# Reshaping a helical minibinder against a Holdemanella sensor histidine kinase

A tyrosine sat on a loop at one end of this binding site, beyond a stretch of helices rich in leucine and isoleucine. It belonged to our target, a sensor histidine kinase from Holdemanella, or possibly one domain of it. In the starting model, both helices of an 87-residue minibinder reached that tyrosine.

The target: MKYNVGKNKNRDVYIDECIDLVDHLTKNIQQILSEYSIENLKDDEEVVQIKDILSSVLEKYDVLIHQKELRIQNDLKNETMYIGKAALNIILSNLISNAINYTHEKDTIHIGIEQGYFFIQNKQDPTQSKGNGLGLYIVRNLLDNYKMKYETIEGEKFIFEIKLK

The starting binder: SKSERIFRRLMENAQILMFIKGEVQKIRRENKKNRIELKKNAKSPKLPKLKKRTKKQHKKHTKILKKNKKILKKVKKDLKQLKKLSQ

In silico complex, binder last:
Amino acid sequence: MKYNVGKNKNRDVYIDECIDLVDHLTKNIQQILSEYSIENLKDDEEVVQIKDILSSVLEKYDVLIHQKELRIQNDLKNETMYIGKAALNIILSNLISNAINYTHEKDTIHIGIEQGYFFIQNKQDPTQSKGNGLGLYIVRNLLDNYKMKYETIEGEKFIFEIKLK
Amino acid sequence: SKSERIFRRLMENAQILMFIKGEVQKIRRENKKNRIELKKNAKSPKLPKLKKRTKKQHKKHTKILKKNKKILKKVKKDLKQLKKLSQ
Repeated sequence: MKYNVGKNKNRDVYIDECIDLVDHLTKNIQQILSEYSIENLKDDEEVVQIKDILSSVLEKYDVLIHQKELRIQNDLKNETMYIGKAALNIILSNLISNAINYTHEKDTIHIGIEQGYFFIQNKQDPTQSKGNGLGLYIVRNLLDNYKMKYETIEGEKFIFEIKLK
Repeated sequence: SKSERIFRRLMENAQILMFIKGEVQKIRRENKKNRIELKKNAKSPKLPKLKKRTKKQHKKHTKILKKNKKILKKVKKDLKQLKKLSQ
């Protein structure tokens, strides 16, 4: 094979090139979103059932959730958020995707409401690489656009909280 | 709407990028594990089989890396189009 038979250093260079290209394209997405999303993603705000949007998002990621054998603890009932439906779909998609990526196999992602805050949390897998800044960047931009309050808490657990009212 | 389509395509591309980065990092970890196993078994009668298995796995990894690079080129092209549409 023309590609670096028997040398791990040459394979590592090829791997590094792939990672560098991914990081470059991720920055391109961030640039497009920063120029675009604040003024161009203005859904009509409405009262949205959070559990309905979350169910759709979880179905979308069902294969990945199964592959990691993750447990989803969903304590939502009839809680609502005043926001655009499309924006909430994007927010939850990115939060769930982030949680799937950073949660240990066979561990739990916990979603619920506490004292007026929607939360999603998971125990962090310290062996996972950093670099999931794009998803949270998108979430923060959308929440800022709707003037909603949120908080990220990092430690042994990763927690993202959104104030509902 | 036009804005929703552009945003959806950006999110699809972001998911592809995250998936590819995960696959490439998994390959890196497997290569490191293989190097360690080969060193531990340098004098073992198992070494020829381990080398053959490792060589076969490296060929599979190379195929995956080439496929991912082709996908990344498509993502790059789509992002150029999305940037034009977003202006």

Every structure here was computed, and every binding outcome was predicted from those models rather than measured. Each mutant was compared with the parent sequence, meaning the best design up to that point.

## T54V

We began on the binder's second helix, where Thr54 had no steady contact with the target. The T54V mutant probably bound about as strongly, by prediction, and was not kept. Valine made no steady contact either, so trading a hydroxyl for a methyl presumably mattered little there.

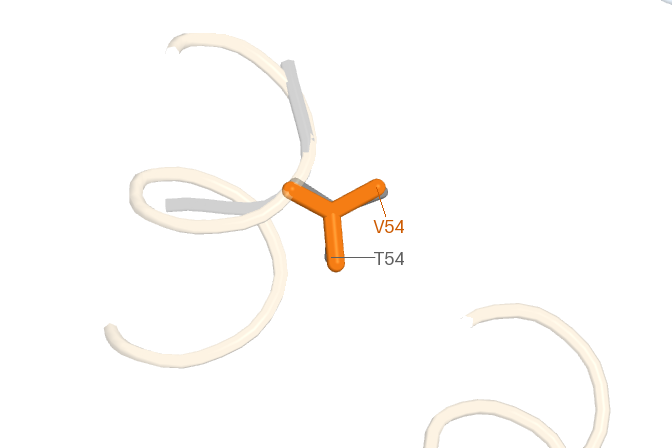
T54V, with the old binder laid onto the new pose and no target residue near enough to draw; close-ups show old side chains in gray, new ones in orange and target residues in blue. These views use one predicted model apiece and draw its polar contacts as dashes; the text goes by what most predictions agree on, which may be fewer bonds.

## L65S and K66Y

Further along, the binder's Leu65 rested against target Tyr14 and Ile15, while Lys66 grazed target Tyr3 and Tyr14. With both changes, the modelled binder held the target about as firmly, and the parent sequence stayed. Ser65 retained only Tyr14, which Tyr66 merely brushed. The lost packing may have been dispensable, or offset by new contacts on the first helix.

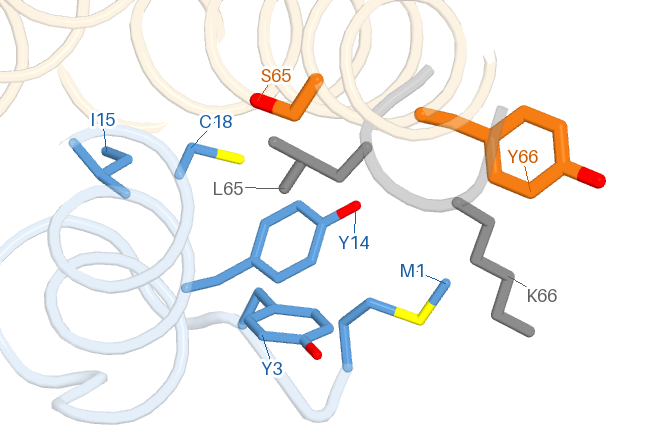
L65S and K66Y near target Tyr3, Tyr14, Ile15 and Cys18.

## Q15N and K26H

On the binder's first helix, Gln15 hydrogen-bonded to target Tyr61, and Lys26 had no steady partner. This mutant's predicted affinity came out ahead, making it the parent sequence. The shorter Asn15 only skimmed target Lys60 and Tyr61, but His26 lay against target Gln67 and hydrogen-bonded to its backbone. That new attachment might explain the gain, though neither change was tested alone.

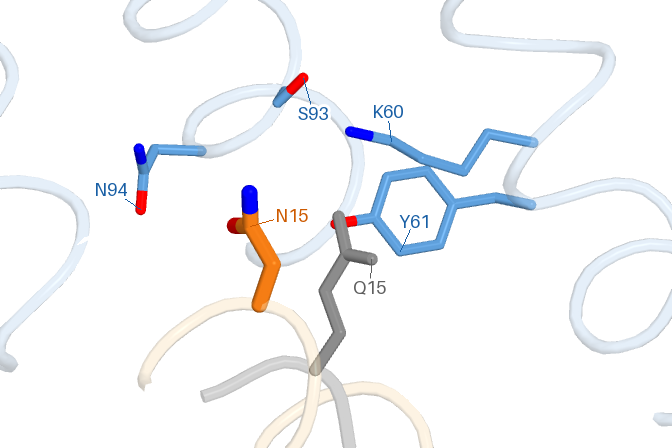
Q15N beside target Lys60, Tyr61, Ser93 and Asn94.

## I20A and G22F

The binder's Ile20 lightly touched target Val22, and its Gly22 was just within reach of target Leu64 and Gln67. Together, the changes were predicted to hurt binding and were dropped. Ala20 still grazed Val22, while Phe22 pressed against target Leu64, Lys68 and Ile100. The binder's His26 lost its packing against Gln67, so the ring may have crowded that region, although the alanine could also have contributed.

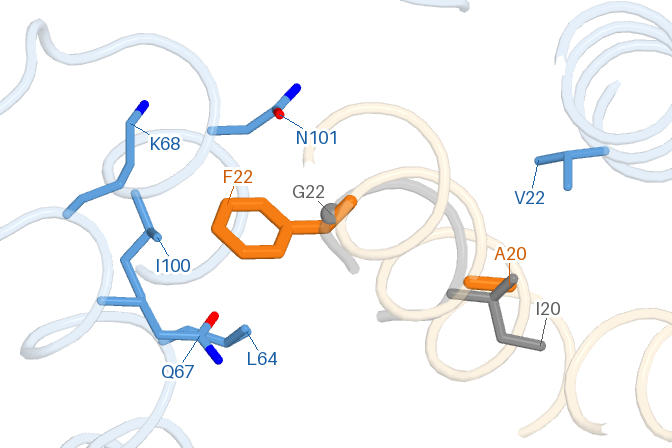
G22F and I20A with target Val22, Leu64, Gln67, Lys68 and Ile100.

## L72K

Back on the second helix, the binder's Leu72 nestled against target Leu21 and Val22. The L72K mutant was predicted to bind far less strongly and was discarded. No reliable pose emerged, leaving its contacts unknown. Plausibly, lysine's charge was costly to bury against those nonpolar side chains.

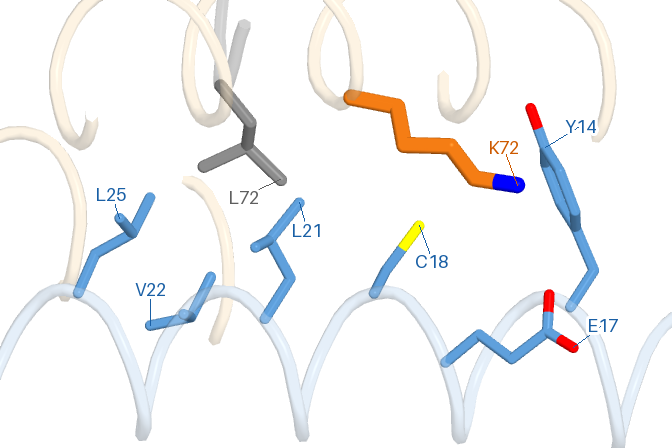
L72K laid onto the earlier design's pose, near target Cys18, Leu21, Val22 and Leu25.

## A14Q

The binder's small Ala14, on the first helix, scarcely reached target Ile29 and Leu134. With A14Q, the binder was predicted to hold the target more firmly, and this became the parent sequence. Glutamine packed against Leu134 and hydrogen-bonded to target Asn94. Its length and amide tip apparently suited a spot that offered both nonpolar surface and a polar partner.

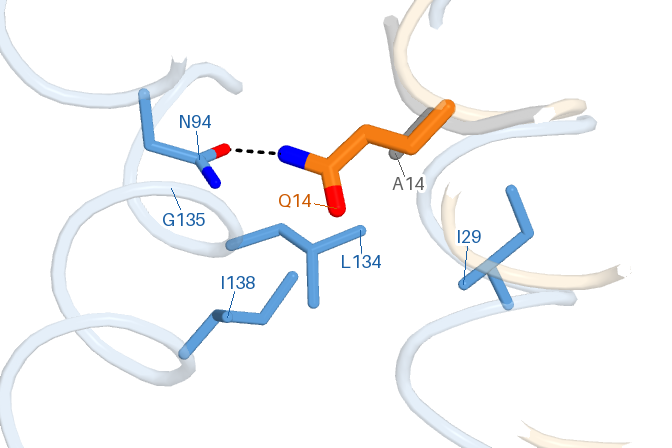
A14Q among target Ile29, Asn94, Leu134 and Ile138.

## I16L and N68F

Neither Ile16 on the binder's first helix nor Asn68 on its second touched the target steadily. The mutant's computed affinity came out far behind, so the parent sequence stood. Neither replacement found a partner, while binder Ile6, Phe7 and Leu10 lost packing against target Tyr36, Ile38 and Leu33, respectively. Contacts at the changed positions did not explain this.

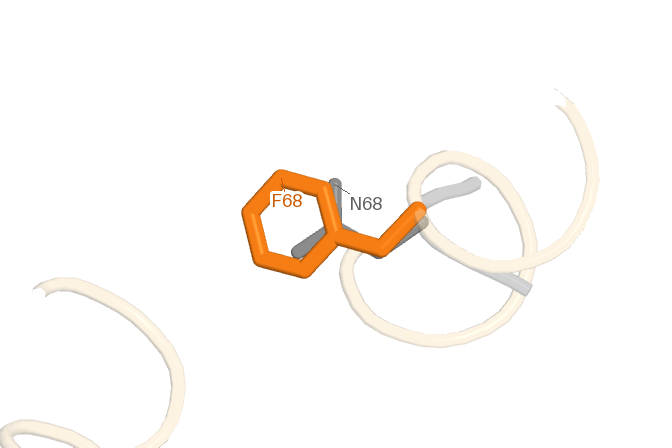
N68F, with no target residue close enough to draw.

## M11Q and V24L

Both positions lay on the first helix: binder Met11 packed against target Leu33, Ile90 and Ile138, and binder Val24 against target Ile15, Cys18 and Ile19. The changes were predicted to hurt binding badly and were left behind. Leu24 kept valine's partners, whereas Gln11 only grazed target Lys60, Tyr61 and Ser93. Losing methionine's nonpolar packing seemed a likely cause, but leucine's extra bulk could not be excluded.

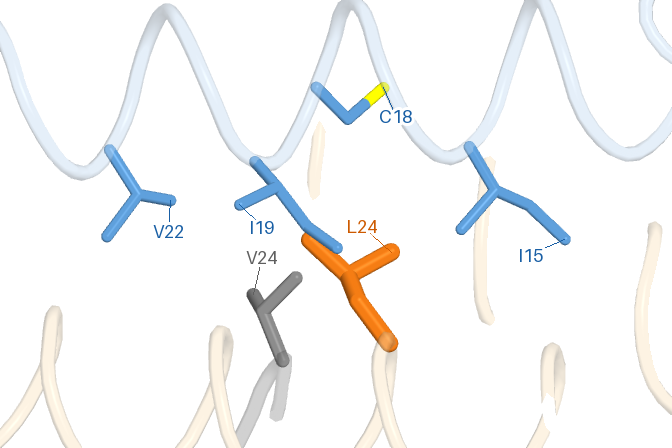
V24L against target Ile15, Cys18, Ile19 and Val22.

## R8F and H58Y

The binder's Arg8, early in the first helix, had no steady partner; its His58, on the second, leaned on target Arg11 and hydrogen-bonded to it. By prediction, this mutant probably bound more strongly, and it became the parent sequence. Phe8 settled onto target Ala86 and Ile90. Tyr58 packed against target Asn8 and Arg11, now hydrogen-bonding to Asn8. Either ring, or both, could have helped by covering more surface.

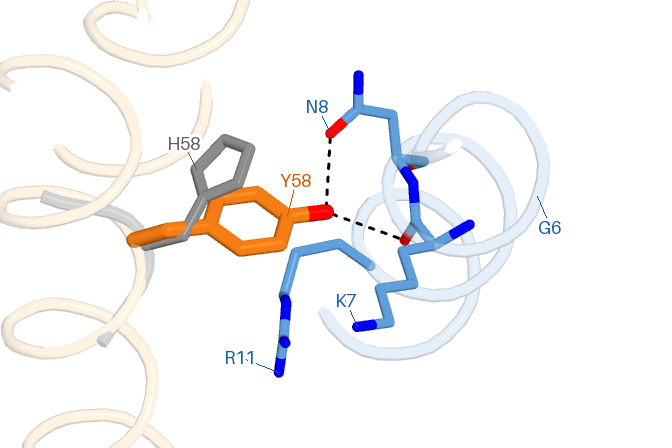
H58Y beside target Gly6, Lys7, Asn8 and Arg11.

## M18S and L82H

The binder's Met18 brushed target Ser97, Asn98 and Asn101, while Leu82, late in its second helix, made no lasting contact. With these changes, the modelled binder held the target far less firmly, and neither was kept. Ser18 hydrogen-bonded to Ser97, and His82 packed against target Ile32. However, binder Lys83 lost Ile32, and binder Ser3 lost packing and a hydrogen bond with target Tyr36. Those losses may have outweighed the additions.

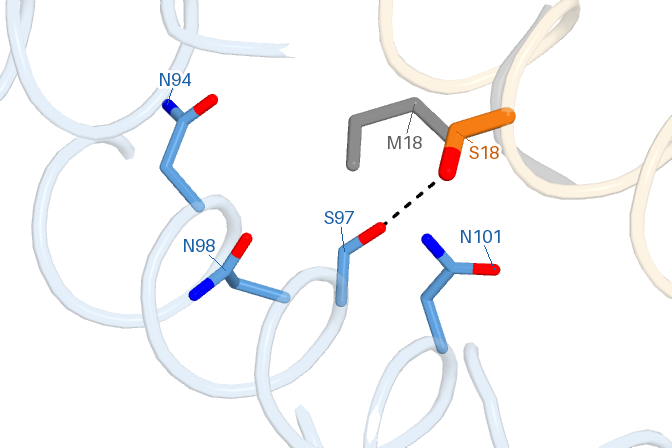
M18S near target Asn94, Ser97, Asn98 and Asn101.

## F7L

The binder's Phe7 sat among target Leu33, Ile38, Leu41 and Leu142, next to the tyrosine's loop. The predicted affinity of F7L came out far behind, leaving the parent sequence in place. Leucine retained Leu41 and touched target Tyr36, but missed the rest, and binder Ser3 lost its hydrogen bonds to Tyr36. Although nonpolar, leucine was probably too small to fill this pocket.

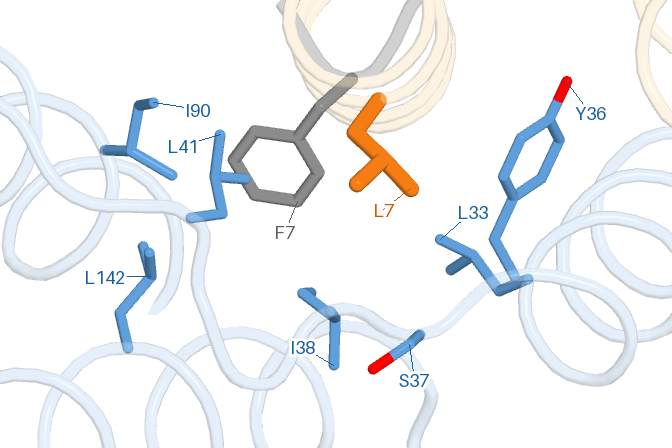
F7L among target Leu33, Tyr36, Ile38, Leu41 and Leu142.

## H61Q

His61, on the binder's second helix, had no consistent target contact. The H61Q change was predicted to be roughly neutral for binding and was not adopted. Glutamine only just reached target Arg11, suggesting a peripheral position where either polar side chain would serve.

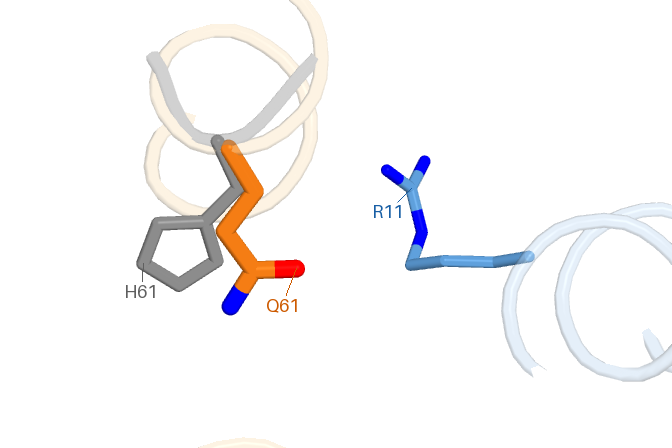
H61Q near target Arg11.

## F19A

Midway along the first helix, the binder's Phe19 lay against target Tyr61 and Leu64. The F19A mutant was expected to bind far less strongly and was set aside. Alanine lost Tyr61 and hardly reached Leu64, and more distant contacts slipped, including binder Phe7 with target Leu142. The ring's broad face probably helped seat the whole helix.

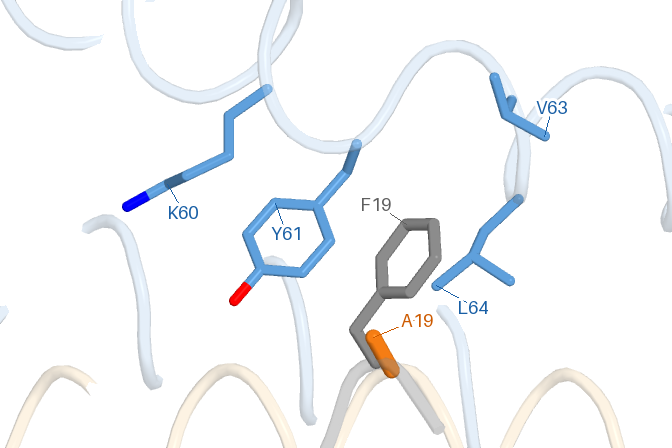
F19A beside target Lys60, Tyr61, Val63 and Leu64.

## F7L and M11Q

Here binder Phe7 occupied its pocket of target Leu33, Ile38, Leu41 and Leu142, with binder Met11 a turn away on target Ile90 and Ile138. With both changes, the binder was predicted to hold the target far less firmly, and the parent sequence remained. Leu7 packed against Leu41 and Ile90; Gln11 kept Ile90 and hydrogen-bonded to target Ser93. That bond apparently could not replace the lost packing. Since F7L alone had caused a large predicted loss, glutamine's share remained unknown.

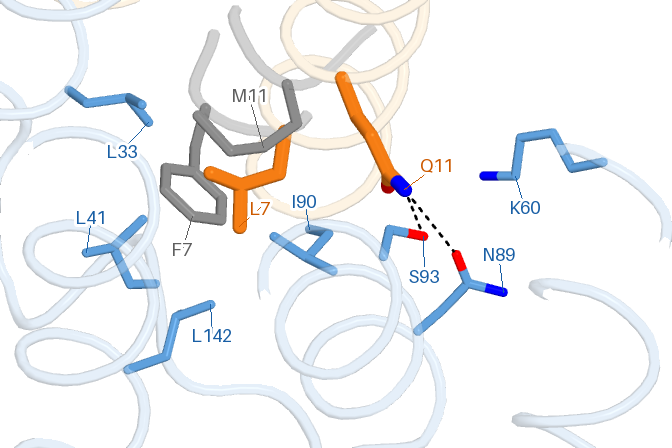
F7L and M11Q with target Leu33, Leu41, Ile90, Ser93 and Leu142.

## I27M and L79I

Ile27, on the binder's first helix, packed against target Ile15, and Leu79, on its second, against target Leu25 and Ile29. The mutant's predicted affinity came out about even, and it was not carried forward. Both replacements kept those partners, suggesting that these spots tolerated differently shaped nonpolar side chains.

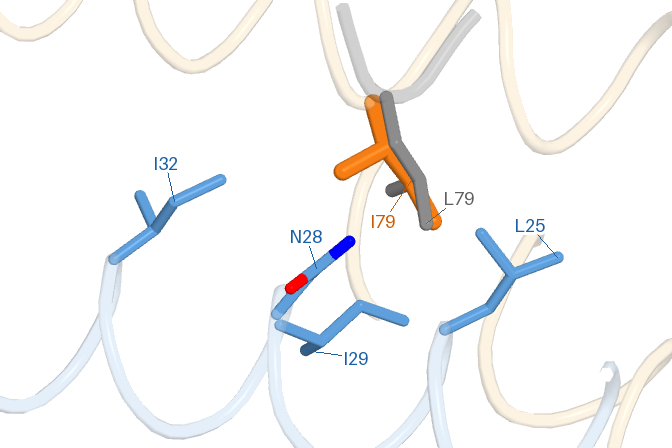
L79I near target Leu25, Asn28, Ile29 and Ile32.

## The whole complex

The best design carried R8F, A14Q, Q15N, K26H and H58Y. It was predicted to bind far better than the start, with a confidently modelled interface.

Its sequence: SKSERIFFRLMENQNILMFIKGEVQHIRRENKKNRIELKKNAKSPKLPKLKKRTKKQYKKHTKILKKNKKILKKVKKDLKQLKKLSQ

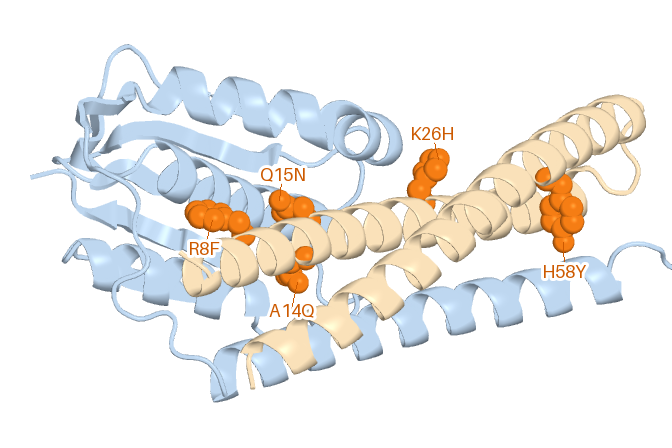
The final complex, with the target pale blue, the binder pale orange and side chains that differ from the start as orange spheres.

## What this target asked of a binder

Above all, the predictions favored nonpolar packing: a large ring at binder position 7 in the pocket around target Leu33 and Leu41, another at 19 against target Tyr61 and Leu64, and an uncharged, leucine-like residue at 72 against target Leu21 and Val22. Binder Leu10, Met11, Leu17, Val24 and Leu79 filled out this surface, though none was tested alone.

Among polar contacts, they favored glutamine at binder position 14, whose hydrogen bond to target Asn94 appeared in only some models. Binder Asn15 with His26, and Phe8 with Tyr58, earned support only as pairs. Binder Ser3 hydrogen-bonded to target Tyr36, while binder Lys21, Arg28 and Arg35 formed untested salt bridges with target Asp23, Asp16 and Asp12.

The predictions argued against shrinking the rings at binder positions 7 and 19, placing a positive charge at 72 and, more tentatively, adding polarity at 11 or bulk at 22. Even a new hydrogen bond did not ensure a predicted gain when established packing was lost.